User: The target is a DNA-binding response regulator from Gammaproteobacteria: MTSAVAAPRILVVDDHRKIRDPLAVYLRRHEFEVRTAEDAAGMWQLLRQQAFDVIVLDVMLPDGDGFELCSRLHRREKIPVILLTARDTCADRVRGLDIGADDYVTKPFEPRELVGYVGAALA

The starting design is an antibody Fv, numbered sequentially along each chain: VH: QVQLQQSGPEVVKPGASVKMSCKASGYTFADYFLHWVRQKPGQGLDWIGYIYAAIGKIDYDEKFKGKATLTSDTSTSTAYMELSSLRSEDTAVYYCARTGDISTDNFAFVYWGQGTLVTVSS VL: DIVMTQSPDSLAVSLGERVTMNCKSSQSVLYRSSKLNLLAWYQQKPGQSPKLLIYWASTRQSGVPDRFSGSGSGTDFTLTISSVQAEDVAVYYCQQSLGRDTFGGGTKLEIK

Computed backbone of the complex, before any changes:
Amino acid sequence: MTSAVAAPRILVVDDHRKIRDPLAVYLRRHEFEVRTAEDAAGMWQLLRQQAFDVIVLDVMLPDGDGFELCSRLHRREKIPVILLTARDTCADRVRGLDIGADDYVTKPFEPRELVGYVGAALA
Amino acid sequence: QVQLQQSGPEVVKPGASVKMSCKASGYTFADYFLHWVRQKPGQGLDWIGYIYAAIGKIDYDEKFKGKATLTSDTSTSTAYMELSSLRSEDTAVYYCARTGDISTDNFAFVYWGQGTLVTVSS
Amino acid sequence: DIVMTQSPDSLAVSLGERVTMNCKSSQSVLYRSSKLNLLAWYQQKPGQSPKLLIYWASTRQSGVPDRFSGSGSGTDFTLTISSVQAEDVAVYYCQQSLGRDTFGGGTKLEIK
């Protein structure tokens, strides 16, 4: 019988492998169990297959708008969502539109910042 | 101090293979994409491919598939490139290069090795 | 693949002159998720490795003199040297990183 304490399960959704893959590696080194998806279809497939404790979601996906997806996730899933947004995306839009995001991170960002946001979302 | 130290020049005959190295220091080798670039005499820069050792991911430009083989040894922080079936047109300087500090959107090649000259002559 | 085309192939200018060189991509190099143009400029002096000058189209790398500046967006980009100095004799390359990395053919700068 291995560890009784399961690592928090993080889903990272970003369409760019040069961002998605290093970010996942960094999070795994911080004691998270991480899965990745490159688009909204992949995200929904993984959500049907297993549970997650936090979703890190890029706003700009090839097959979806991350703000709209976050709103749908908030209504259907009880999983905290952290949005990755462009610098000129208004923070008031995220919070004032009541889309259900627990927080956001503006690109470009340091991976260490994201670890802090994920940790806060888990608390 | 990030440094990329490449192996010395090679003179080889047509049909041979060569394996060159790029030893990294000053950072965690596996955490960054390491790229390879060819420059033929008097010509521009050609991207060959990359290796991302943390998850064993490798990509090649199509014209180098079957010609170049990228490997690495994380325990020695060293990347390798093997070029096979060498021809005179493969004579070039071969560089390794790494992106800058960790940023999810900065893919520019900040650190460059000094280059390895491969001369293919009969 | 995204093809990068640089112009002119070469320039000869006097010391202190302003120099402009161009880089055009076959498709946009704007990464929409961050709204950053994934376009870099490099300087390569004879016998040396390339040196990064500009990334994100317009951001100067640390230690690069203020006379170097980058501009443009989408598919059309420009490197400007406001007052050319003798040590600026080099070949300049642009590069995109949105897809598989590709370089332009280079612009050679010489002093008259």

How does it sit?

Reply: The heavy chain lies along the target's helix from Lys18 to Arg29, with CDR-H3 reaching Pro108, Phe109 and Pro111. Light CDR-L1 settles near the target's Asp14, Asp58 and Lys107, and CDR-L3 meets His16 and Lys18. Structures and binding changes here are all computed, reflecting how a prediction model rates each variant's interface rather than any measurement.

User: The first trial pairs heavy Tyr50Arg with heavy Asp105Leu. Tyr50 grazes the target's Arg17 and Lys18, and Asp105 rests against its Pro108. Does the pair hurt or help predicted binding?

Reply: It hurts badly, leaving no reliable pose. Arginine may be repelled by those basic target residues, but either replacement could be responsible.

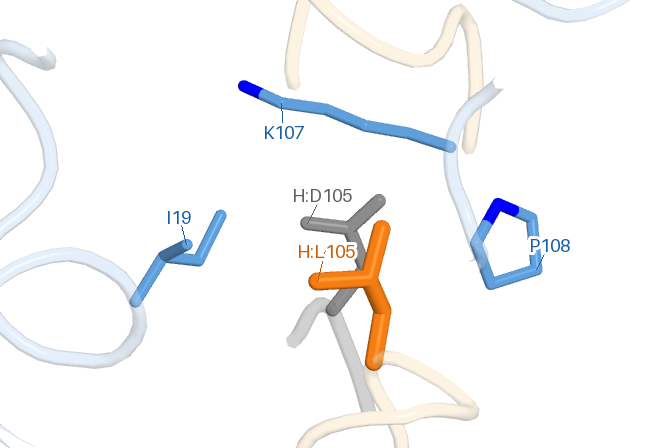
Heavy Asp105Leu, old side chain gray and new orange, with the target's Ile19, Lys107 and Pro108 in blue. Only one of the repeated predictions is pictured each time, with dashes for its possible hydrogen bonds; a bond that most other predictions lack is treated as absent in the text.

User: Light Ser33 hydrogen-bonds to the target's Asp58. Is light Ser33Asp likely to make the binder stickier?

Reply: No, it is predicted to be far less sticky, and its placement is uncertain. A carboxylate facing the target's Asp58 probably turns a hydrogen bond into repulsion.

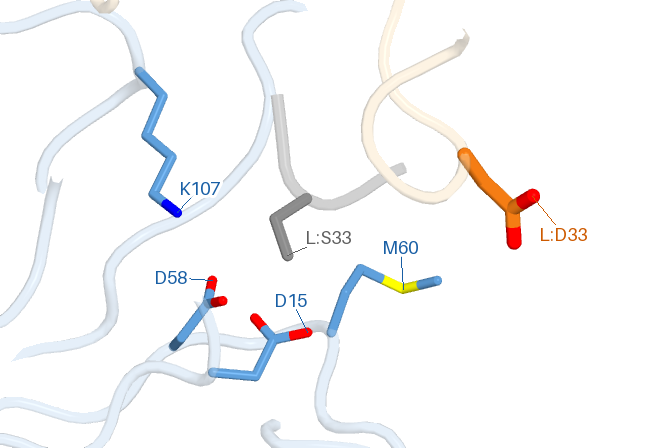
Light Ser33Asp laid onto the earlier pose, with the target's Asp15, Asp58, Met60 and Lys107.

User: Consider heavy Phe33Arg with light Leu98Arg. Phe33 lies against the target's Lys18 and Pro22, while Leu98 makes a backbone hydrogen bond with its His16. Do they raise, lower or preserve modelled binding?

Reply: They lower it sharply, with no convincing pose. Both add positive charge near the target's Arg17 and Lys18, a plausible cause, though their effects can't be separated.

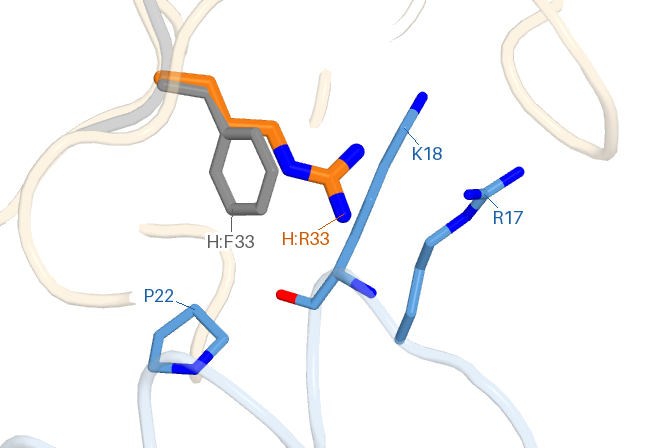
Heavy Phe33Arg laid onto the earlier pose, with the target's Arg17, Lys18 and Pro22.

User: Heavy Tyr52 covers the target's Asp21, Pro22 and Val25. Light Tyr31 hydrogen-bonds to its Asp14 and touches His16 and Ile19. Do heavy Tyr52Trp and light Tyr31Arg give better predicted affinity than the running best?

Reply: No, much poorer, and the model cannot place the binder with confidence. Tryptophan might crowd the helix, or arginine might miss the contacts of the tyrosine ring.

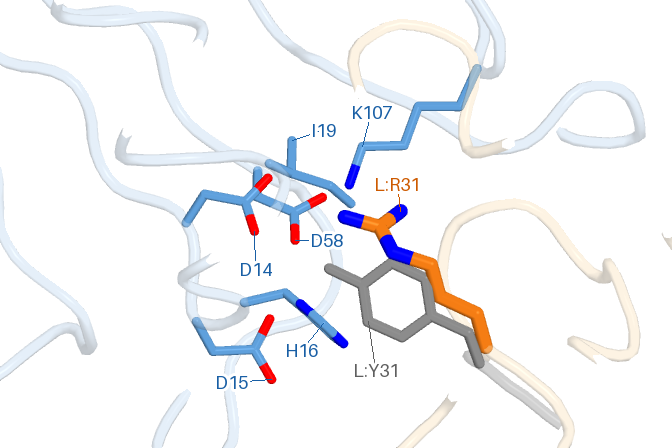
Light Tyr31Arg laid onto the earlier pose, with the target's Asp14, Asp15, His16, Ile19, Asp58 and Lys107.

User: Is light Tyr31Trp alone, replacing that same partner of the target's Asp14, His16 and Ile19, predicted to strengthen or weaken binding?

Reply: It is predicted to weaken it greatly, again without a dependable pose. Being aromatic is apparently not enough: the site seems to need tyrosine's size and hydroxyl, which neither tryptophan nor arginine reproduces.

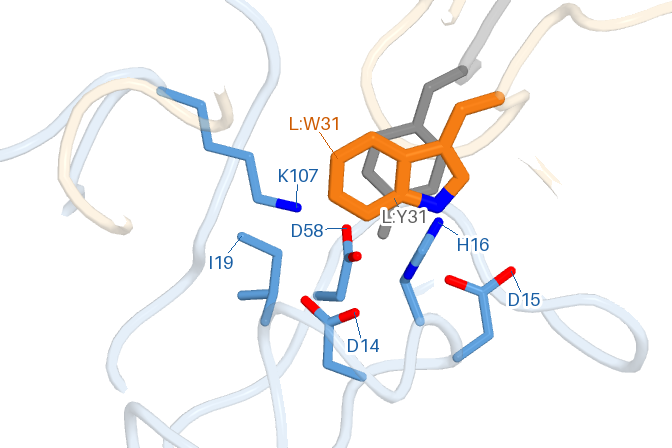
Light Tyr31Trp with the target's Asp14, Asp15, His16, Ile19, Asp58 and Lys107.

User: Back to heavy Asp105, beside the target's Pro108. Can you tell me whether heavy Asp105Ser improves or worsens computed binding?

Reply: It worsens it, and the pose is uncertain. Both serine and leucine remove a negative charge near the target's Lys107, which may matter, but the contact with Pro108 explains little.

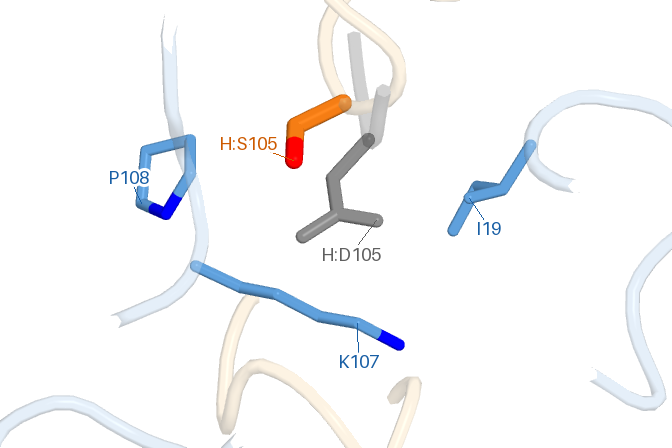
Heavy Asp105Ser with the target's Ile19, Lys107 and Pro108.

User: Light Ser34 sits against the target's Lys107. Say whether light Ser34Ile hurts or helps predicted binding.

Reply: It hurts, and no trustworthy pose emerges. A branched, greasy side chain may fit poorly beside that charged group. The starting design remains the running best.

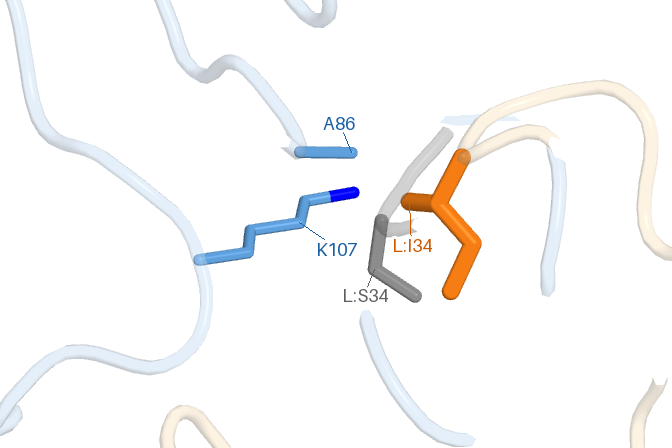
Light Ser34Ile with the target's Ala86 and Lys107.

User: Heavy Tyr52 covers the target's Asp21, Pro22 and Val25, while heavy Thr99 has no steady contact. Are heavy Tyr52Phe and Thr99Asp likely to make the binder stickier?

Reply: Yes, it is predicted to be stickier, and both carry forward. Phe52 keeps the same contacts, and Asp99 forms a salt bridge with the target's Lys18. Heavy Phe33 and Tyr50 also settle against the target's Arg17, and light Ser97 gains a backbone hydrogen bond with its His16. The charge pairing is an appealing explanation, but neither replacement is tried alone.

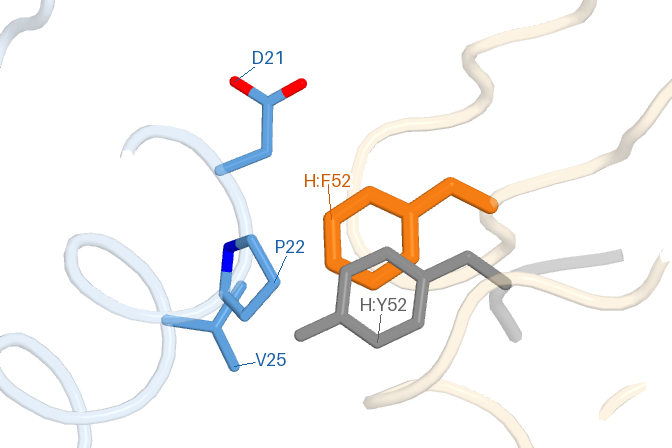
Heavy Tyr52Phe with the target's Asp21, Pro22 and Val25.

User: Consider heavy Phe33Tyr, where the ring now touches the target's Arg17, Lys18 and Pro22. Does it raise, lower or preserve modelled binding?

Reply: It raises it and joins the running best. Tyr33 stays against the target's Arg17 and Lys18, trading Pro22 for a hydrogen bond to Asp21. The hydroxyl probably supplies a polar partner while the ring keeps much of its packing.

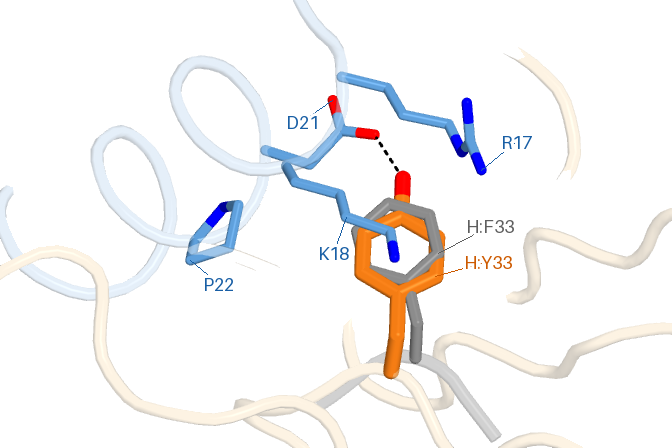
Heavy Phe33Tyr with the target's Arg17, Lys18, Asp21 and Pro22.

User: Heavy Asp31 touches the target's Val25 and forms a salt bridge with its Arg29. Does heavy Asp31Tyr give better predicted affinity than the running best?

Reply: No, poorer. Tyrosine still touches both residues, but the salt bridge disappears, and heavy Ile102 loses the target's Phe109. Charge seems more useful here than added surface.

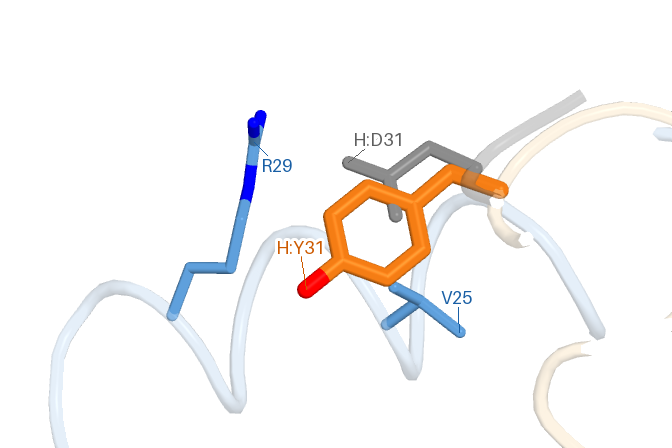
Heavy Asp31Tyr with the target's Val25 and Arg29.

User: Light Gln61, in CDR-L2, has no steady target contact. Is light Gln61Ala predicted to strengthen or weaken binding?

Reply: It is predicted to strengthen it greatly, and it carries forward. Alanine makes no steady contact either. Elsewhere, heavy Asn106 gains a hydrogen bond to the backbone of the target's Lys18, while heavy Phe107 loses its backbone bond to that lysine and heavy Tyr33 slips off it. The effect is presumably indirect, and these shifts don't explain its size.

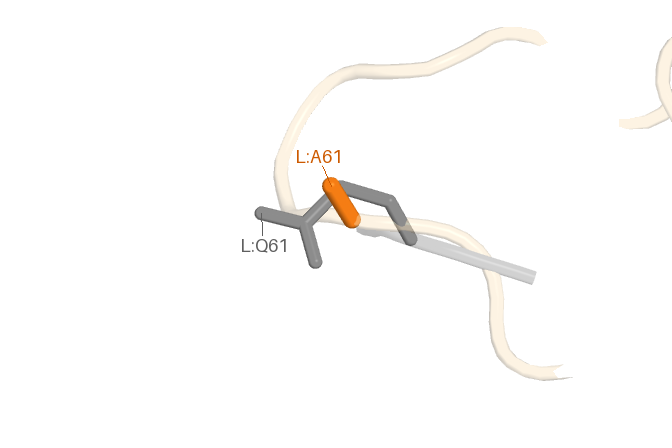
Light Gln61Ala, with no target residue close enough to draw.

User: Heavy Ile102 now nestles among the target's Ile19, Leu23, Phe109 and Pro111, and heavy Ser103 hydrogen-bonds to its Glu110. Do heavy Ile102Val and Ser103Gln improve or worsen computed binding?

Reply: They worsen it greatly. Val102 reaches only the target's Pro22 and Pro111, and Gln103 touches Pro111 without the Glu110 bond. Lost hydrophobic contact and the lost bond could each contribute.

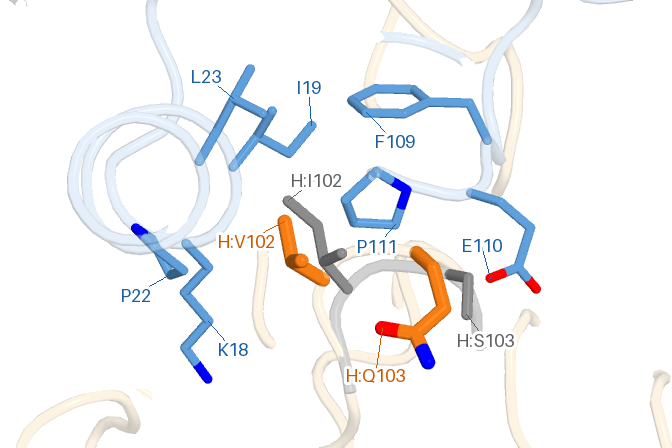
Heavy Ile102Val and Ser103Gln with the target's Lys18, Ile19, Pro22, Leu23, Phe109, Glu110 and Pro111.

User: Does heavy Ile102Tyr, in that same hydrophobic patch, hurt or help predicted binding?

Reply: It hurts. Tyrosine keeps isoleucine's partners, adds the target's Pro22 and hydrogen-bonds to the Ile19 backbone. However, heavy Asp31 loses packing against the target's Arg29, and light Tyr31 against its Ile19. The larger ring may push the rest of the interface out of position.

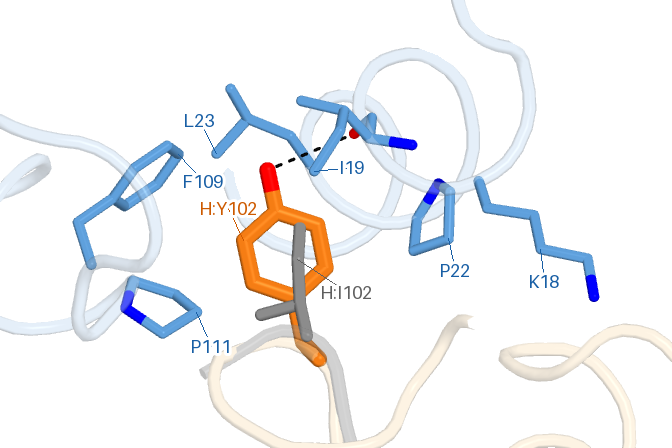
Heavy Ile102Tyr with the target's Lys18, Ile19, Pro22, Leu23, Phe109 and Pro111.

User: Heavy Asn106 hydrogen-bonds to the backbone of the target's Lys18. Is heavy Asn106Phe likely to make the binder stickier?

Reply: No, it is expected to be less sticky. The ring meets the target's Ile19 and Pro108 but cannot make that bond. Heavy Ile102 also loses the target's Leu23, and light Gly99 its backbone bond with Arg17. Gains elsewhere, including a hydrogen bond from heavy Tyr50 to that arginine, apparently don't compensate.

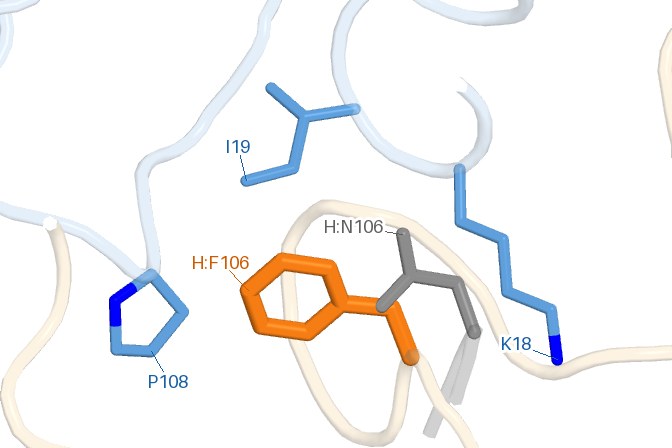
Heavy Asn106Phe with the target's Lys18, Ile19 and Pro108.

User: Consider light Ser33Asn. The serine now touches the target's Met60, hydrogen-bonds to Lys107 and pairs backbones with Ala86. Does this raise, lower or preserve modelled binding?

Reply: It lowers it. Asparagine gains hydrogen bonds to the target's Asp15, Asp58 and Met60 backbone and keeps the Ala86 bond, but loses Lys107. Since aspartate also fares poorly, this site may simply suit a smaller side chain.

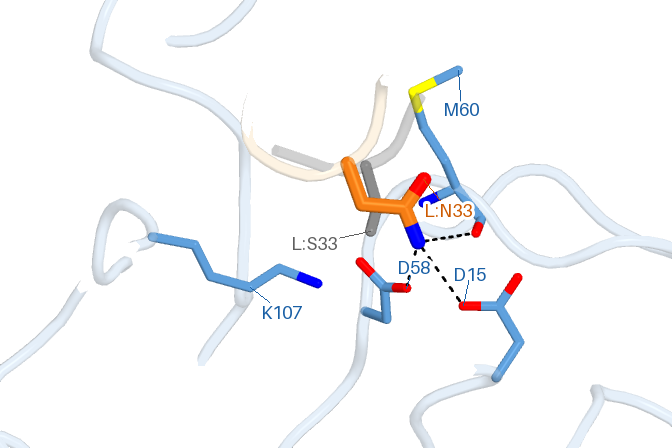
Light Ser33Asn with the target's Asp15, Asp58, Met60 and Lys107.

User: Heavy Tyr33 touches the target's Arg17 and hydrogen-bonds to Asp21, while heavy Ile102 fills the patch around the target's Leu23 and Phe109. Do heavy Tyr33His and Ile102Gln give better predicted affinity than the running best?

Reply: No, far poorer. His33 shifts to the target's Lys18 and Pro22 without the Asp21 bond, and Gln102 only skims Phe109, Glu110 and Pro111. Heavy Asp31 and Asp99 also lose packing. A polar amide probably suits the hydrophobic patch badly, though histidine may share the blame.

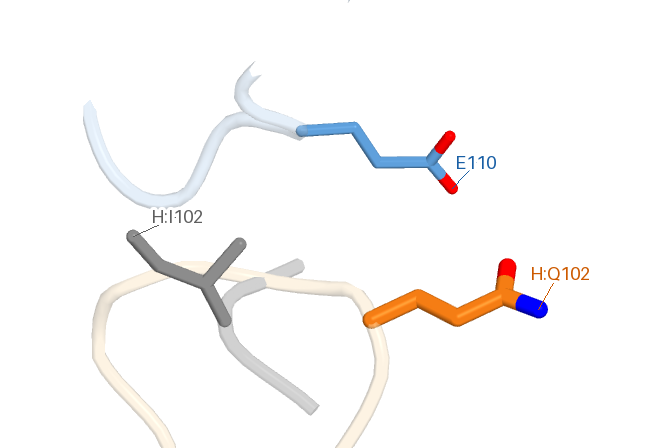
Heavy Ile102Gln, the old binder laid onto the new pose, with the target's Glu110.

User: Which design is best overall?

Reply: The one with heavy Phe33Tyr, Tyr52Phe and Thr99Asp plus light Gln61Ala. It is predicted to bind far better than the start, with a confidently modelled interface.

Its sequence is: VH: QVQLQQSGPEVVKPGASVKMSCKASGYTFADYYLHWVRQKPGQGLDWIGYIFAAIGKIDYDEKFKGKATLTSDTSTSTAYMELSSLRSEDTAVYYCARDGDISTDNFAFVYWGQGTLVTVSS VL: DIVMTQSPDSLAVSLGERVTMNCKSSQSVLYRSSKLNLLAWYQQKPGQSPKLLIYWASTRASGVPDRFSGSGSGTDFTLTISSVQAEDVAVYYCQQSLGRDTFGGGTKLEIK

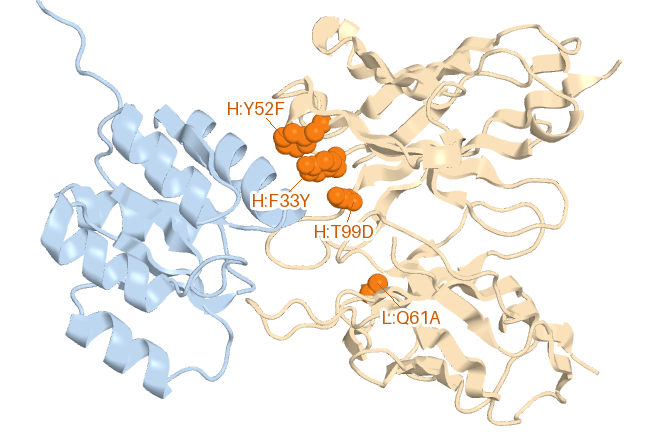
The final complex, target pale blue and binder pale orange, with side chains that differ from the start as orange spheres.

User: What does this target want from a binder?

Reply: Along the target's helix, the predictions favor acids facing its basic residues: heavy Asp31 for Arg29, heavy Asp99 for Lys18, and light Asp101 for Arg17 and Lys18. Rings cover the helix, with heavy Phe52 over Pro22 and Val25, and heavy Tyr33 bonding to Asp21.

In CDR-H3, they favor a medium-sized aliphatic residue, heavy Ile102, against the target's Ile19, Leu23, Phe109 and Pro111. Small polar neighbors supply hydrogen bonds, heavy Ser103 to the target's Glu110 and heavy Asn106 to its Lys18 backbone. Around the target's Asp14 and Lys107, they favor light Tyr31 and small serines at light 33 and 34. Heavy Asp105 and light Ala61 are also preferred, for reasons the contacts leave unclear.

They disfavor extra bulk at these snug sites, negative charge facing the target's Asp58 and, less certainly, positive charge near its Arg17 and Lys18. Above all, they disfavor giving up a well-placed salt bridge or hydrogen bond merely to touch more of the target.